The starting design is a 69-residue minibinder against a DUF1653 domain-containing protein from Burkholderiales.

Target sequence: MMASRSPEDAMQPTPARRYRHYKGGEYEWLCEATYEPDPTVRMTVYRAAANGTVWVRPSAMFHEMVEVDGRQVPRFAPID

Starting design: GIRRFRDKNGNVVVEDDKGNRAVAEYVRSDDEDDELVGTVRKVDGTEIKVVMPPEQLPLLLAILALLLQ

The predicted pose of the binder on its target:
Amino acid sequence: MMASRSPEDAMQPTPARRYRHYKGGEYEWLCEATYEPDPTVRMTVYRAAANGTVWVRPSAMFHEMVEVDGRQVPRFAPID
Amino acid sequence: GIRRFRDKNGNVVVEDDKGNRAVAEYVRSDDEDDELVGTVRKVDGTEIKVVMPPEQLPLLLAILALLLQ
Repeated sequence: MMASRSPEDAMQPTPARRYRHYKGGEYEWLCEATYEPDPTVRMTVYRAAANGTVWVRPSAMFHEMVEVDGRQVPRFAPID
Repeated sequence: GIRRFRDKNGNVVVEDDKGNRAVAEYVRSDDEDDELVGTVRKVDGTEIKVVMPPEQLPLLLAILALLLQ
């Protein structure tokens, strides 16, 4: 039986509610879904603050670091 | 049914028989590798964009077909 408070348990599956894309756009994190045909694929669902458009991408890609001008920055940085 | 074809620009289009449509295209960024972006537009006004790594066209098309239904 897992201990009630391990490091893995402290890492909540629902991170910050708002994010800024490295190109400047602001997004609201909505949920994470599992792609049923291949459950190793998880998808992050998020909404653009500017126009309400709903976006989806693999969660690994959502949380990646990207290189900008020789620096590593988060593709989406939490702003809450 | 779902129909799939390429448009004049080489983008893959997925349509159903109700007027809902999705288009998969490669989008270039000045400071990022190409991405696949699928755009779903339904007759009820729903718009969803799906982003995938450029090598994952089959997965993108499967997701777009599901979202049309």

The binder's fifth strand pairs with a target strand, K49 and V51 making backbone hydrogen bonds to target V54 and V56. Binder E35, on the fourth strand, forms a salt bridge with target R57. An acidic binder loop reaches target Y22, K23 and R75, while L59, I63 and L66 of the binder's helix rest against target Y35.

Every structure and outcome here reflects how a prediction model sees the interface, and none comes from an experiment. Each variant is compared with the baseline, the best design so far.

## Variant 1: D31A, E35M

Together, D31A and E35M are predicted to destabilize the complex severely, leaving no reliable pose. Binder D31 only grazes target Y22 and K23, whereas E35 pairs with target R57 and lies against target M61. Methionine cannot keep that salt bridge, a plausible cause, though the replacements are not tested separately.

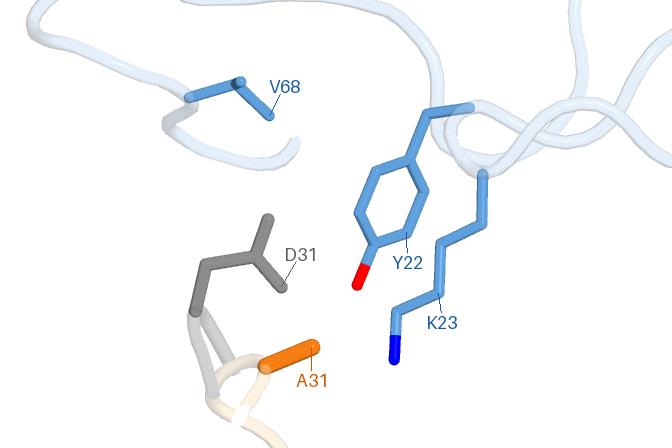
D31A is shown with the old side chain in gray, the new one in orange, and target Y22, K23 and V68 in blue. Throughout, dashed lines are the polar contacts of just the one model drawn; the text follows the consensus of the predictions, so the two can differ.

## Variant 2: D31Y, E35W, V50M

Combining D31Y, E35W and V50M is predicted to be strongly deleterious. The model cannot place this binder with confidence. Two acids become bulky aromatics, and V50, a fifth-strand residue that brushes target V56, grows longer. Either lost charge pairing or crowding could be responsible.

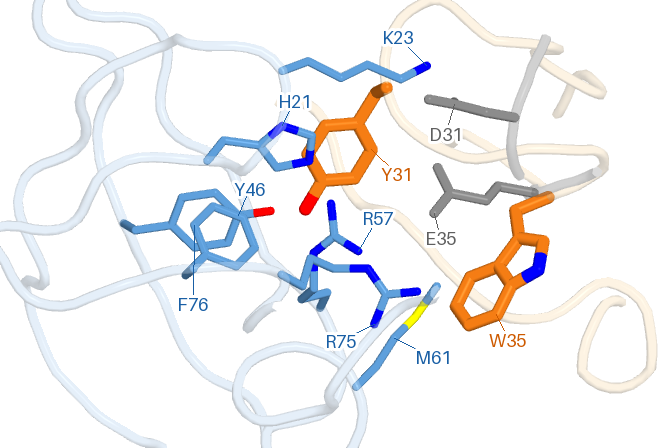
D31Y and E35W are laid onto the earlier design's pose, with target residues including K23, R57, M61 and R75.

## Variant 3: E35R, K49G, V51A

With E35R, K49G and V51A, the prediction is a large destabilization, and no dependable pose emerges. Arginine would bring positive charge toward target R57. The other replacements trim side chains that cover target W55, and glycine may also loosen the pairing strand.

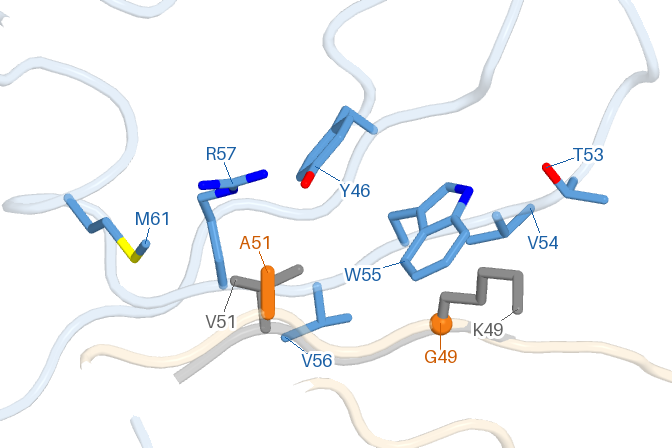
V51A and K49G appear with target T53 through R57, Y46 and M61.

## Variant 4: S29E

The single replacement S29E is predicted to stabilize the complex. In the binder's acidic loop, serine offers target K23 a hydrogen bond. Glutamate instead lies along the lysine and forms a salt bridge, so its added reach and negative charge probably explain the gain. S29E joins the baseline.

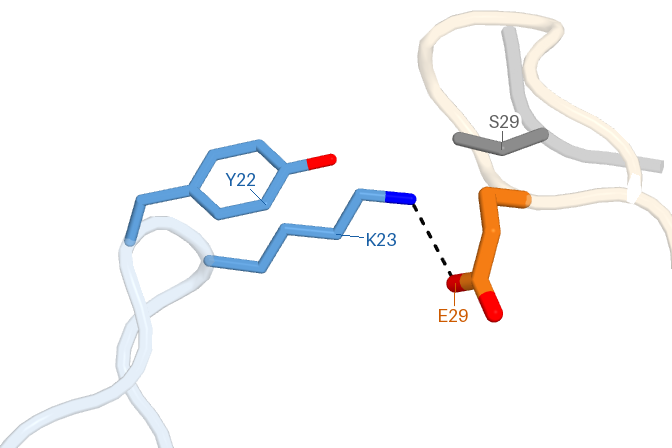
S29E is shown beside target Y22 and K23.

## Variant 5: E35D, I48V, M52R

The set E35D, I48V and M52R is predicted to be highly deleterious, and its placement is uncertain. In the baseline, binder E35 bridges both target R57 and R75, which the shorter aspartate may fail to reach. On the fifth strand, M52R puts a charge where methionine meets target P58, while I48V shortens a marginal contact residue.

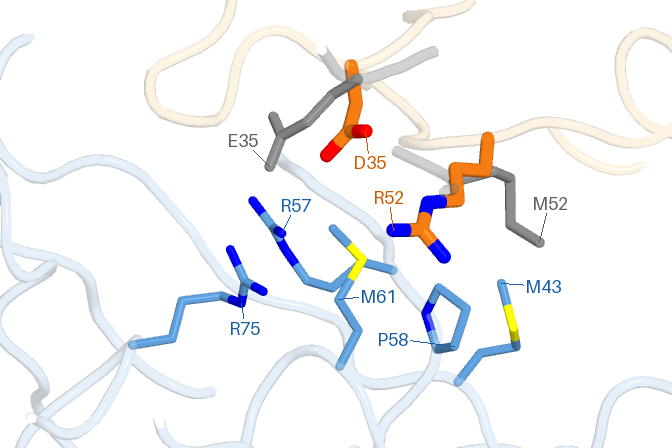
E35D and M52R appear with target M43, R57, P58, M61 and R75.

## Variant 6: K49T, M52Y, L59H

Introducing K49T, M52Y and L59H is predicted to destabilize the complex greatly. All three original side chains provide packing: K49 against target T53 and W55, M52 against target P58, and L59 against target Y35. Without a trustworthy pose for the variant, the damage cannot be traced to any one site.

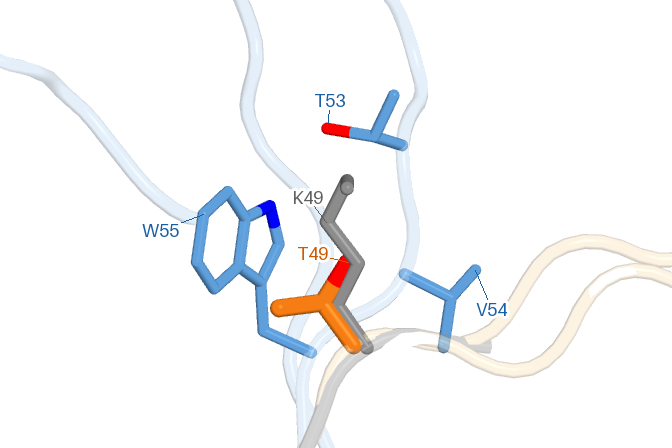
K49T is shown with target T53, V54 and W55.

## Variant 7: E15V, E29S, L57A

This variant carries E15V, E29S and L57A and is predicted to be deleterious. Returning to serine removes the salt bridge with target K23, consistent with variant 4. Binder L66 also loses contact with target P37. Binder positions 15 and 57 have no persistent target contact before or after, although indirect effects remain possible.

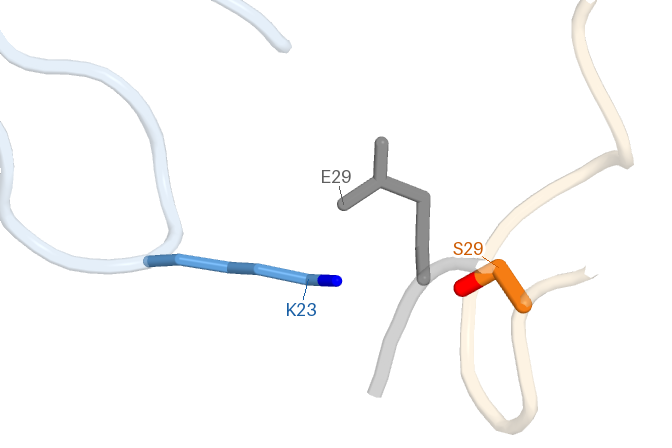
E29S appears next to target K23.

## Variant 8: D30L, D31A, V50L

For D30L, D31A and V50L, the predicted effect is strongly deleterious, with no well-defined pose. The original residues touch the target only lightly, so their contacts do not explain so large a loss. Removing two loop acids near target K23 may contribute.

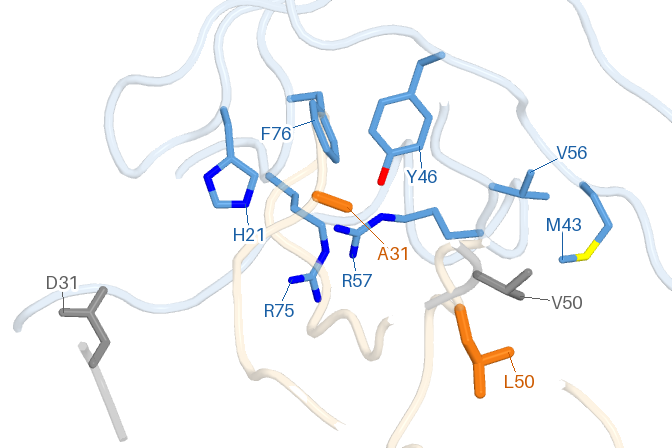
D31A and V50L are laid onto the earlier design's pose, with target residues including M43, V56, R57 and R75.

## Variant 9: E35S, V51A, L66K

Jointly, E35S, V51A and L66K are predicted to destabilize the complex. Serine gives up the salt bridges to target R57 and R75. Alanine keeps the strand pairing but no longer reaches target M61, and lysine loses leucine's packing against target Y35 and P37. A new contact between binder V37 and target W55 apparently cannot compensate.

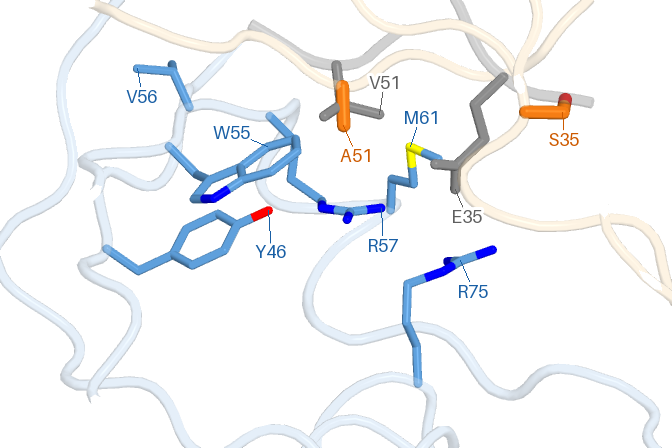
V51A and E35S are drawn with target residues including W55, R57, M61 and R75.

## Variant 10: V51M

On its own, V51M is predicted to be severely deleterious. The baseline valine nestles among target W55, R57 and M61 while its backbone bonds to target V56. With methionine, the model finds no convincing arrangement. This suggests that the site suits a compact, strand-favoring side chain and has little room for a longer one.

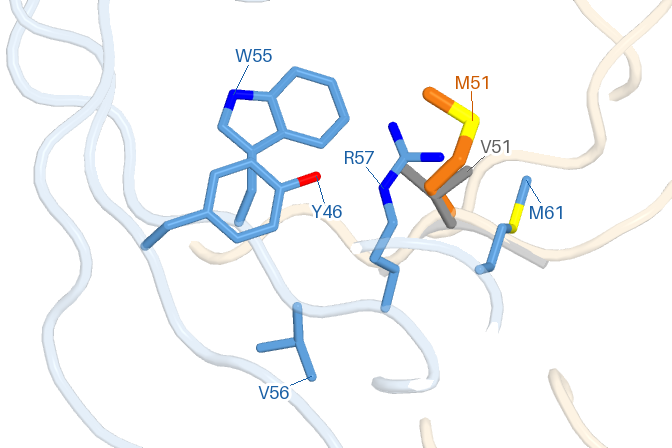
V51M is shown among target Y46, W55, V56, R57 and M61.

## Variant 11: D30E

The replacement D30E is predicted to destabilize the complex sharply. Aspartate only skims target K23, and glutamate makes no lasting contact. Elsewhere, binder E35 loses its salt bridge to target R57 and its packing with target M61. The cost may therefore be indirect, with a small loop change shifting how the binder sits.

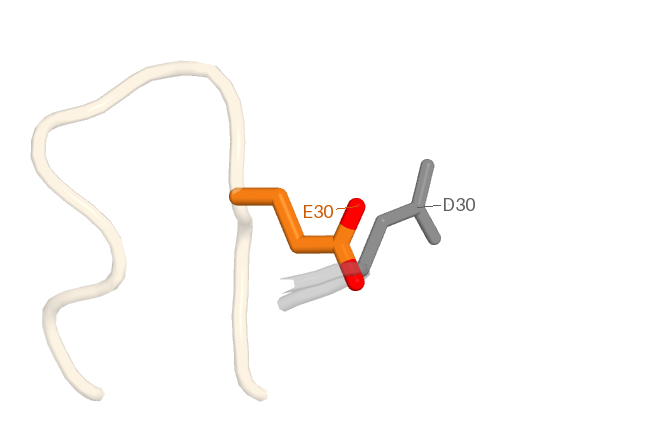
D30E is shown with the old binder laid onto the new pose and no target residue close enough to draw.

## Variant 12: D33K, P58E, L66Y

The combination D33K, P58E and L66Y is predicted to be beneficial. On the helix, tyrosine preserves the packing against target Y35 and P37 and adds a hydrogen bond to target E36, although binder L59 loses its contact with target Y35. In the loop, binder K33 now just reaches target E67, while binder position 58 still has no steady partner. The tyrosine is a plausible contributor, but its effect is not isolated. All three replacements enter the baseline.

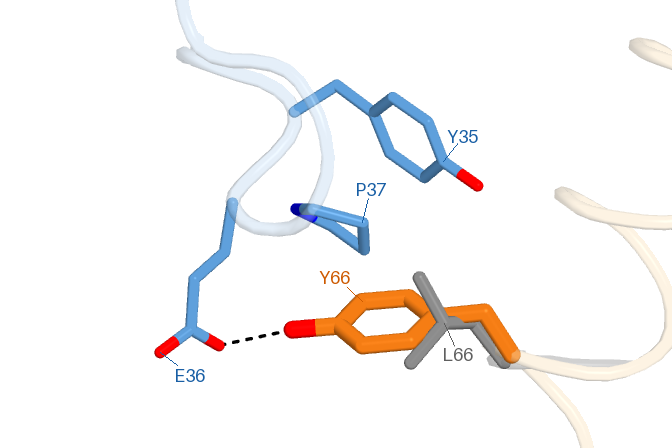
L66Y appears with target Y35, E36 and P37.

## Variant 13: G1S, G38A

Pairing G1S with G38A is predicted to stabilize the complex. Neither position holds a target contact before or after, though the salt bridge from binder E29 to target K23, not steady in the preceding baseline, returns. Replacing glycine in the fourth strand might stiffen the fold, but local contacts offer no explanation. Both replacements are carried forward.

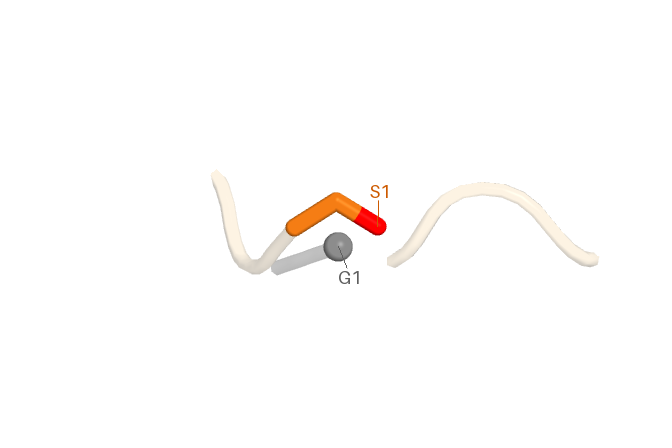
G1S is shown with no target residue near enough to draw.

## Variant 14: D30E, A62S

Together, D30E and A62S are predicted to be neutral. Binder D30 by now lies against target K23 and forms a salt bridge, whereas glutamate hardly touches it. On the helix, S62 turns a glancing contact with target Y35 into a hydrogen bond involving the backbone. Loss and gain may cancel, or the contrast with variant 11 may reflect the changed surroundings. The baseline stays as it is.

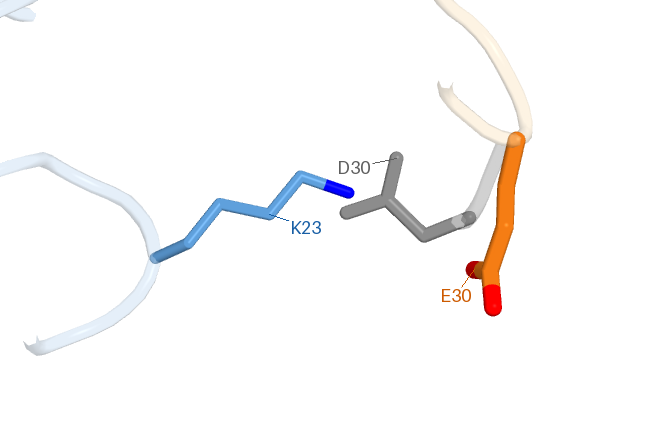
D30E is drawn beside target K23.

## Variant 15: A24V

A24V is predicted to be deleterious. Neither alanine nor valine at this third-strand position engages the target consistently, so contacts do not account for the result. The branched side chain may disturb the binder's own packing.

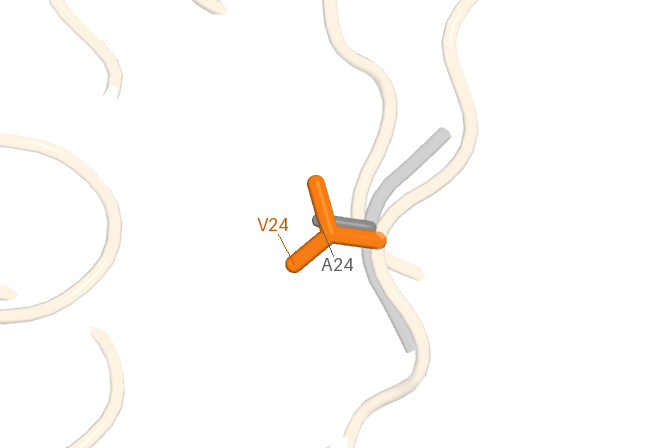
A24V appears without target residues, none being close enough to draw.

## Variant 16: E35Y

With E35Y alone, the complex is predicted to be destabilized. Glutamate bridges target R57 and R75 and rests on target M61, while tyrosine maintains none of these contacts. An uncharged ring seems a poor substitute for a carboxylate between two arginines.

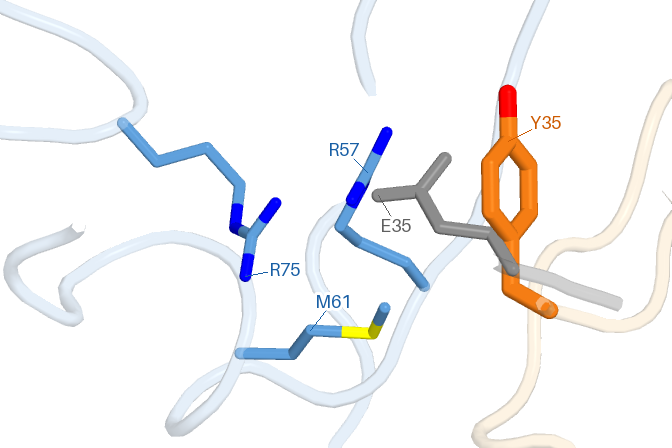
E35Y is shown with target R57, M61 and R75.

## Variant 17: E35K

The charge reversal E35K is predicted to be strongly deleterious. Both salt bridges disappear, and lysine places a positive charge near target R57. Repulsion added to lost attraction probably explains why the penalty exceeds that of tyrosine.

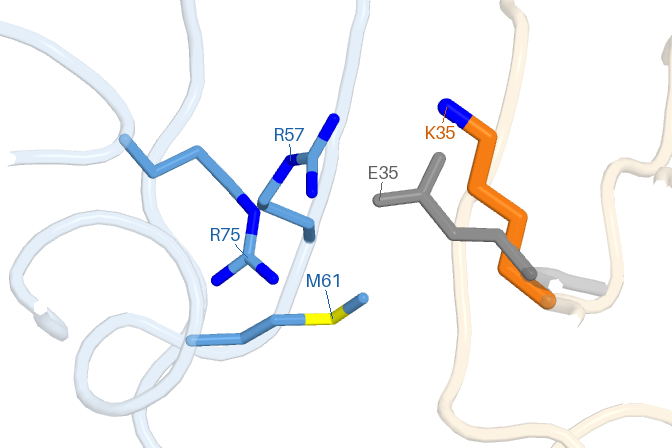
E35K is shown with target R57, M61 and R75.

## The final design and the target's preferences

The best design is variant 13, which carries G1S, S29E, D33K, G38A, P58E and L66Y. Together these replacements are predicted to stabilize the complex greatly relative to the start, and the interface is modelled with confidence.

Final design: SIRRFRDKNGNVVVEDDKGNRAVAEYVREDDEKDELVATVRKVDGTEIKVVMPPEQLELLLAILAYLLQ

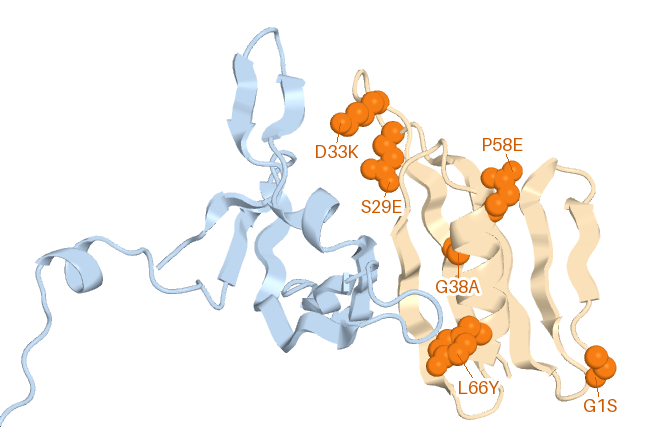
The whole final complex is shown with the target in pale blue, the binder in pale orange, and side chains that differ from the start as orange spheres.

The predictions favor acidic binder residues opposite the target's basic ones. Binder position 35 calls for glutamate, which bridges target R57 and R75, and every variant replacing it fares worse. Glutamate at position 29 and aspartate at position 30 suit target K23.

They also favor keeping the paired strand intact, with binder K49 lying over target T53 and W55, a compact valine at position 51, and M52 and P53 supplying nonpolar contact with target P58 and M61, respectively. On the helix, binder I63 and Y66 cover target Y35, with the tyrosine also reaching target E36 and P37, although its support comes only from a combined variant.

The clearest things to avoid are a positive or aromatic residue at binder position 35, methionine at 51 and valine at 24. Even lengthening D30 to glutamate warrants caution, since a chemically modest replacement can disturb predicted contacts elsewhere in the interface.